# Mutations in a helical minibinder against NasT

A methionine on a helix of the response regulator NasT, from unclassified Lachnospiraceae, lay at the center of the target site. Both helices of a 67-residue minibinder met it in the starting model.

Target sequence: MGAIIVAMPQLTDSRRIADIIKNSEIPNETVTCNSGSEVLRRVEDTDVDLVVGTKSFSDMGFEELLNYLPPNVKYVLLTKDSTLNYFSDNLVRLLMPFKPSDFISTLLMLLPDFVYHSRKKPKRSQKEQEVIDEAKRILMDRNEMTEPEAFRYIQKTSMDTGRTMVESAQMILMLNSE

Starting binder: SEEDRARFESLAYAYEQHGLYSGFLERQLRRSSSRRERRRLRAKLEFIADRMEELAADMREIIERNQ

This is the structural model for those sequences.
Amino acid sequence: MGAIIVAMPQLTDSRRIADIIKNSEIPNETVTCNSGSEVLRRVEDTDVDLVVGTKSFSDMGFEELLNYLPPNVKYVLLTKDSTLNYFSDNLVRLLMPFKPSDFISTLLMLLPDFVYHSRKKPKRSQKEQEVIDEAKRILMDRNEMTEPEAFRYIQKTSMDTGRTMVESAQMILMLNSE
Amino acid sequence: SEEDRARFESLAYAYEQHGLYSGFLERQLRRSSSRRERRRLRAKLEFIADRMEELAADMREIIERNQ
Repeated sequence: MGAIIVAMPQLTDSRRIADIIKNSEIPNETVTCNSGSEVLRRVEDTDVDLVVGTKSFSDMGFEELLNYLPPNVKYVLLTKDSTLNYFSDNLVRLLMPFKPSDFISTLLMLLPDFVYHSRKKPKRSQKEQEVIDEAKRILMDRNEMTEPEAFRYIQKTSMDTGRTMVESAQMILMLNSE
Repeated sequence: SEEDRARFESLAYAYEQHGLYSGFLERQLRRSSSRRERRRLRAKLEFIADRMEELAADMREIIERNQ
């Protein structure tokens, strides 16, 4: 089990974010940094699973840092820039501001040693979920969408038209029943 | 409201990132012949699916609140 490095330009921000992790169910040790070169030094010295970082440091940008990191180290990019168009197998972006719970779930998604055991049932009714699932299947089949793309389409349609998710899914089913 | 729009944007962005990462894991699963690796990937995909459902529920709540 490797450490999580928290590397923000201001060390006080690094400590604040590290405290969120320490107060969570994540068992990994945390290390705080404030530069890209310090991150690289610590990755050489210790076993590191994940880096939580920013778009740029005083000494390098995140793209350069990613090029130097070992391929098994994941990077969570905290940014306010929703237009940032960079994607990698080892990078996940999280838009600020965010809830601590969303931040923790993003880390758990990437951590190699996390074992998930579902303990919950969905709160949506079975019939409502079936309608939404069928609409997703239609969008995936006819419009060559991935499942997340199909779901986001239904959500955007719901927001744009003032409908619930179930209502939007029902409309998709009706329009495609011919 | 302005706060609801910002929150919805953040949720939608996170949902998209989870979906993209699950796509990478699905491709890895298709190429994997190791029983242990396949089990690990399936467990992580289930986690991502459950988290995406929670993100979607939060987005739906915002939509309903603004009707």

All structures and effects on binding were calculated, and confirming them would take experiments. Each trial was compared with the reference, the best design up to that point. Mutations were always in the binder, and residues numbered above 67, including that methionine, M109, belong to the target.

## Trial 1: F47M, D50K, R51T

On helix 2, F47 lay against S105, L108, M109, F114 and Y116, while D50 hydrogen-bonded to Y116 and S118, and R51 to S105. The predicted effect was negative. The variant could not be placed reliably, so losing the ring and losing the polar contacts remained equally possible causes.

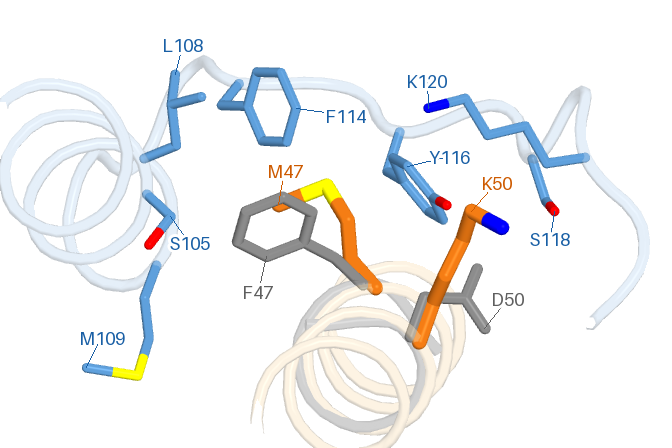
F47M and D50K overlaid on the reference pose near target M109, F114, Y116 and S118, with old side chains gray, new ones orange and target residues blue. Each close-up shows one of several predicted models, with close polar atoms joined by dashes; only those that persist from model to model count as bonds in the text.

## Trial 2: R7K, Q67T

R7, on helix 1, formed a salt bridge with D102 but sat near the like-charged K99. The terminal Q67 hydrogen-bonded to the backbone of G162 and R163. These mutations were neutral in the prediction and were not kept. Neither new residue held a stable contact, suggesting that the original interactions contributed little.

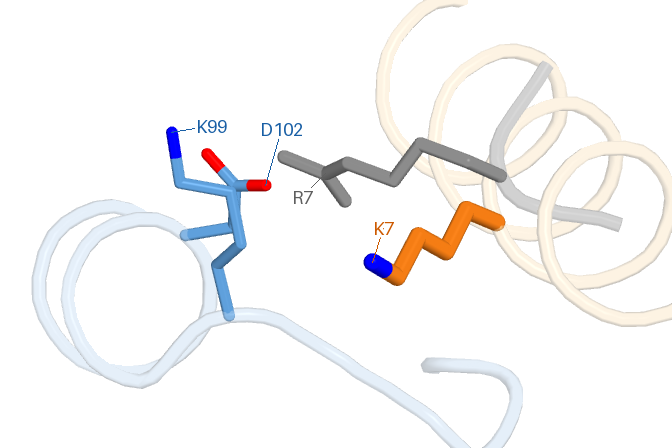
R7K beside target K99 and D102.

## Trial 3: F8M, Y21I, R60K

On helix 1, F8 touched M159 and Y21 covered M109 and L110. On helix 2, R60 met M165 near the positive R124. Together the mutations had a negative predicted effect. No dependable pose emerged. Isoleucine may have been too short to replace the tyrosine, although that change was not isolated.

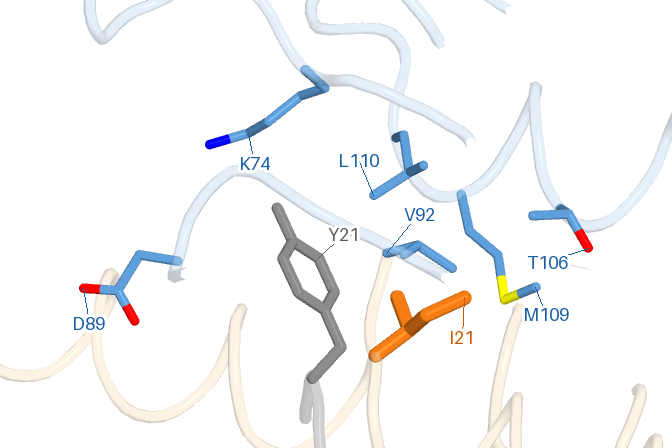
Y21I near target V92, M109 and L110.

## Trial 4: H18Y

H18, on helix 1, rested against M109. The predicted effect was strongly positive, and the variant became the reference. Y18 lay across T106 and M109 and hydrogen-bonded to the T106 side chain and the backbone of D102 and T106. The larger ring probably covered this helical surface better, outweighing lost hydrogen bonds from binder D50 to S118 and R51 to S105.

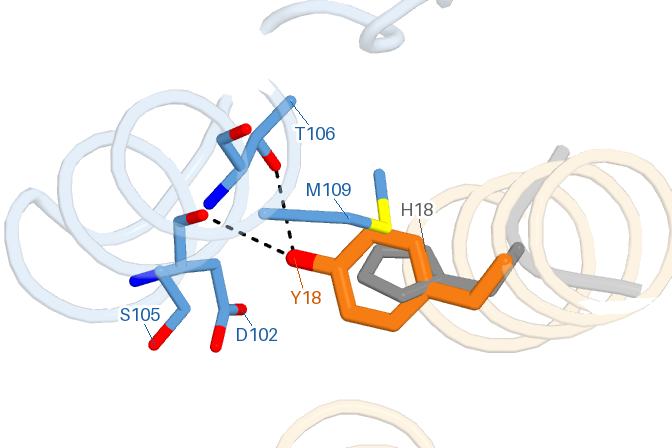
H18Y beside target D102, T106 and M109.

## Trial 5: L20A, Y21W

These helix 1 neighbors made nonpolar contacts, L20 with F87 and Y21 with V92, M109 and L110. A large negative effect was predicted, and the binder's placement became uncertain. Alanine may have left F87 uncovered, or tryptophan may have been too bulky for the tyrosine's space.

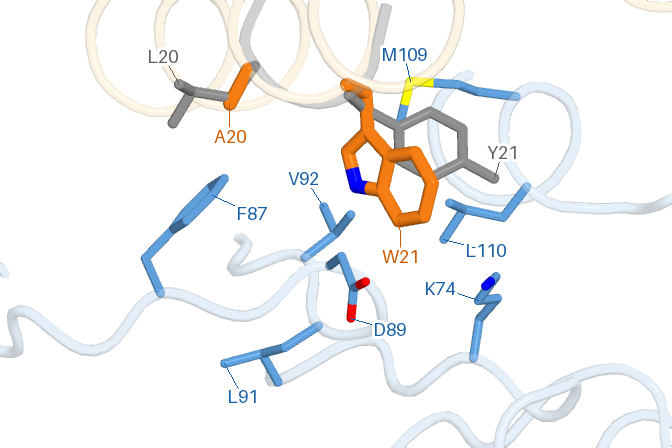
Y21W and L20A near target F87, V92, M109 and L110.

## Trial 6: R7M, A43S

R7 still lay between K99 and D102, and A43, on helix 2, only grazed Y116. The pair had a positive predicted effect and entered the reference. M7 leaned on K99 without charge repulsion, though it gave up the salt bridge, and S43 hydrogen-bonded to the Y116 backbone. Either change could have supplied the gain.

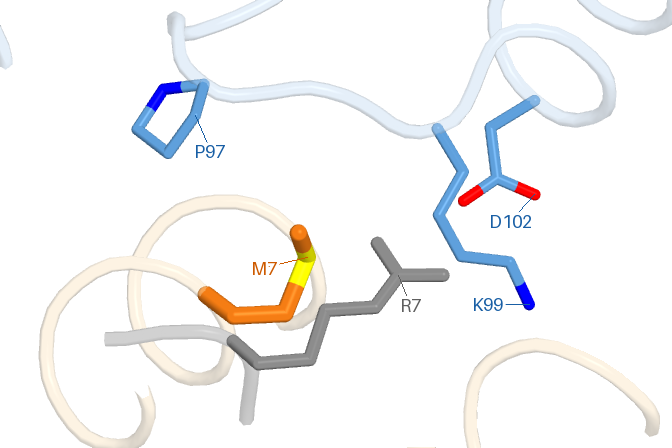
R7M beside target P97, K99 and D102.

## Trial 7: Y18D

Y18 spanned T106 and M109 and hydrogen-bonded to D102 and T106. With aspartate in its place, the predicted effect was strongly negative. D18 scarcely reached M109, and new hydrogen bonds from binder R51 did not compensate. A short, charged side chain seemed poorly suited to covering the methionine.

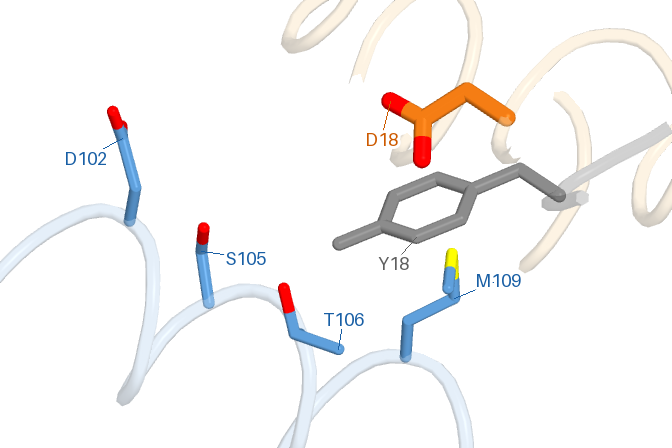
Y18D near target D102, T106 and M109.

## Trial 8: Y13V, Q17E, L55F

On helix 1, Y13 contacted S82, R93 and L95, with a hydrogen bond to R93, and Q17 bonded to the R93 backbone. L55, on helix 2, brushed D102. The prediction showed a positive effect, and all three mutations were carried forward.

V13 still met R93 and L95 on the target's strand. E17 kept the backbone bond, touched V92 and formed a salt bridge with R93, while F55 rested on D102. Charge pairing and a closer fit may both have helped, but no mutation could be credited alone.

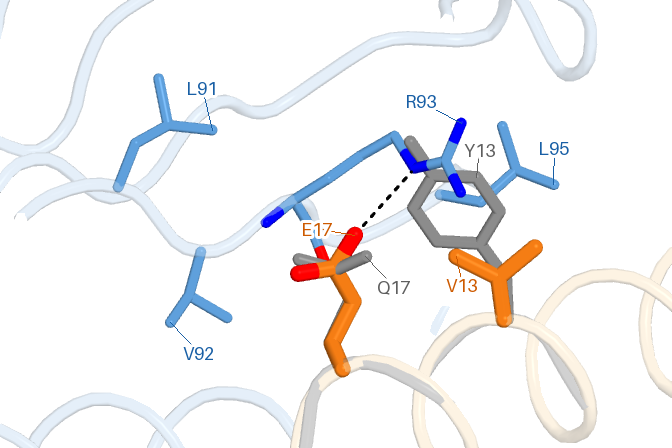
Y13V and Q17E beside target V92, R93 and L95, with the old binder overlaid on the new pose.

## Trial 9: K44R, E46D, I48V

On helix 2, K44 hydrogen-bonded to the backbone of M109 and L111, E46 touched Y116 and bonded to S118, and I48 met M109. The predicted effect was neutral, leaving the reference unchanged. R44 kept the backbone bonds and added one to F114, D46 lost S118, and V48 still reached M109. These conservative changes apparently preserved the essential chemistry.

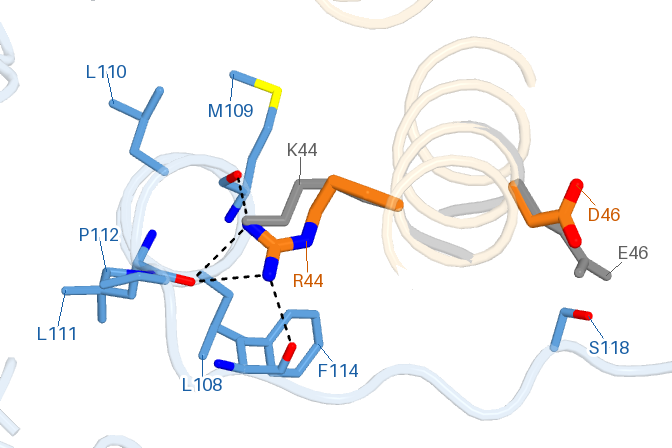
K44R and E46D near target M109, L111, F114 and S118, with the old binder overlaid on the new pose.

## Trial 10: E17I, E46M, D58E

E17 paired with R93, E46 bonded to S118, and D58, on helix 2, formed a salt bridge with K99 near the like-charged D102. This combination was predicted to have a negative effect. I17 touched only V92, M46 met Y116 and S118 without hydrogen bonding, and E58 behaved like aspartate. Losing R93 was a plausible cause, since the S118 bond had also disappeared in the neutral trial 9.

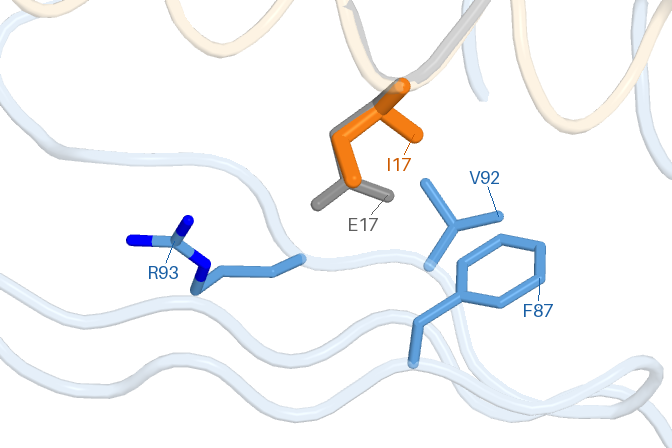
E17I near target F87, V92 and R93, with the old binder overlaid on the new pose.

## Trial 11: F47L, E61L

F47 occupied the patch running from S105 to Y116, whereas E61, farther along helix 2, had no lasting target contact. The predicted effect was negative. L47 retained L108, M109 and Y116 but lost S105 and F114, and L61 stayed clear of the target. Leucine probably filled the patch less completely, though a contribution from E61L could not be excluded.

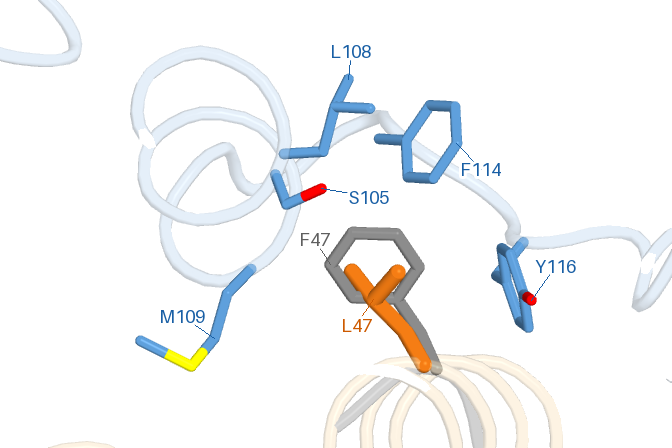
F47L among target S105, L108, M109, F114 and Y116, with the old binder overlaid on the new pose.

## Trial 12: E17Q, Y18F

E17 held R93 through both its charge and a backbone hydrogen bond, and Y18 covered T106 and M109 while bonding to T106. The predicted effect proved neutral, and the reference stood. Q17 kept the backbone bond without the salt bridge, and F18 lay on S105, T106 and M109 without hydrogen bonds. This suggested that the ring at 18 mattered more than its hydroxyl, and that the charge at 17 was dispensable.

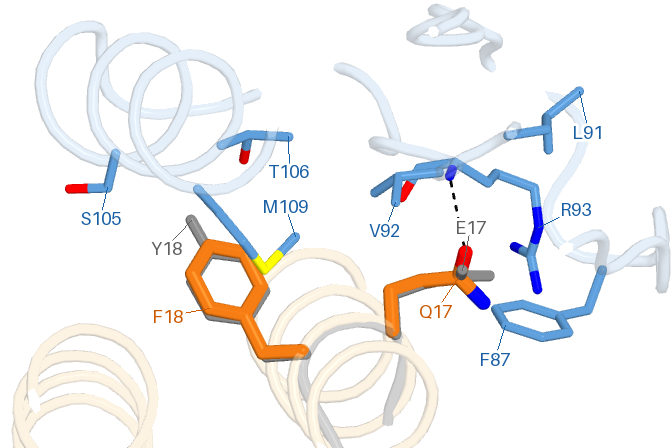
Y18F and E17Q near target R93, T106 and M109, with the old binder overlaid on the new pose.

## Trial 13: E9D, R27K

On helix 1, E9 hydrogen-bonded to S82 and touched L95, and R27 formed a salt bridge with D89. Neither a positive nor a negative effect was predicted, so the reference was retained. D9 only skimmed L95 and K27 made no persistent contact, implying that these outlying polar interactions carried little weight.

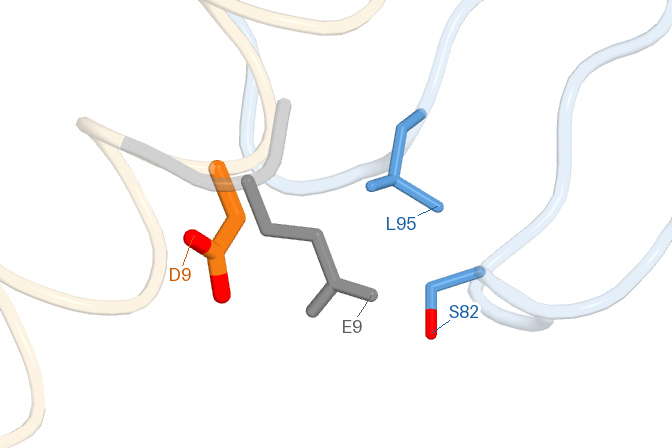
E9D beside target S82 and L95.

## Trial 14: S10M, R40F, K44Y

S10, on helix 1, hydrogen-bonded to the backbone of L95 and P97. On helix 2, R40 grazed P112 and K44 bonded to the backbone of M109 and L111. The mutations had a large negative predicted effect. No reliable binding mode was found. The bulky replacements may have crowded sites where the target backbone needed polar partners.

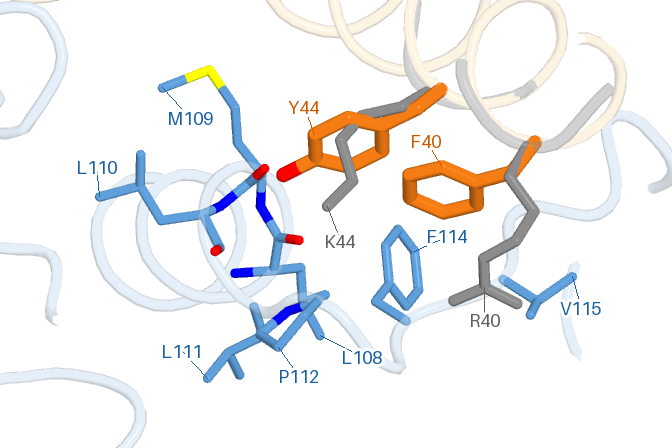
K44Y and R40F near target M109, L111 and P112, overlaid on the reference pose.

## Trial 15: L20M, K44Q, F47M

L20 lay on F87, K44 bonded to the backbone at the end of the M109 helix, and F47 filled the adjoining patch. The predicted effect was strongly negative. The binder shifted, with M20 still on F87, Q44 bonded only to M109, and M47 no longer reaching S105 or L108. Removing both the charge and the ring probably loosened helix 2, although their shares were unresolved.

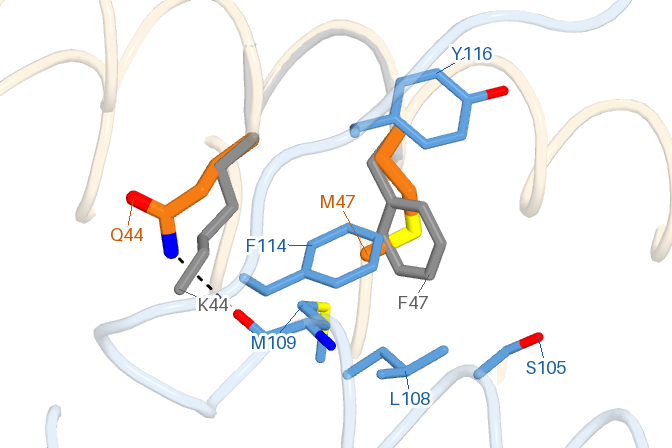
F47M and K44Q near target L108, M109, F114 and Y116, with the old binder overlaid on the new pose.

## Final design

The trial 8 variant was the best overall, carrying R7M, Y13V, Q17E, H18Y, A43S and L55F. Its interface was modelled with confidence, and its predicted advantage over the start was large.

Final binder: SEEDRAMFESLAVAYEEYGLYSGFLERQLRRSSSRRERRRLRSKLEFIADRMEEFAADMREIIERNQ

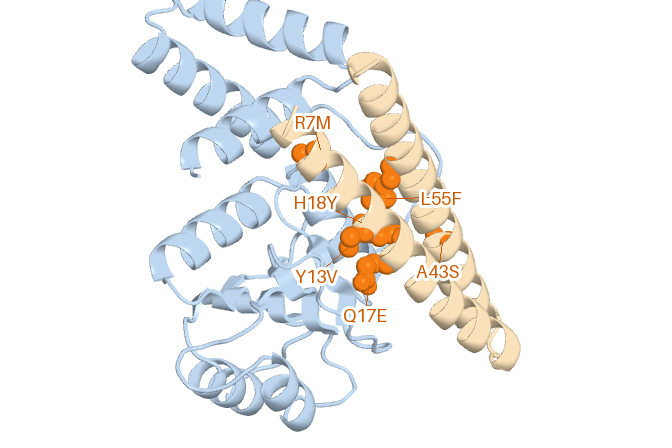
The final complex, with the target pale blue, the binder pale orange and the side chains changed from the start as orange spheres.

## What the predictions favored

The predictions favored aromatic side chains around target M109. The clearest case was binder position 18, where tyrosine far outperformed histidine and aspartate, and phenylalanine appeared to serve as well. Every variant that replaced Y21 or F47 fared worse, though always with other mutations present.

Polar partners for the target backbone were also favored: lysine or arginine at binder position 44, glutamate or glutamine at 17, and, less certainly, serine at 10. M7, V13, S43 and F55 were supported only in combination, while positions 9, 27, 46, 48 and 67 tolerated the similar side chains tried.

The predictions argued against a short acidic residue at 18, nonaromatic residues at 21 or 47, and combinations that put tryptophan at 21, removed the positive charge at 44, or replaced the backbone-bonding residues at 10 or 17 with nonpolar ones.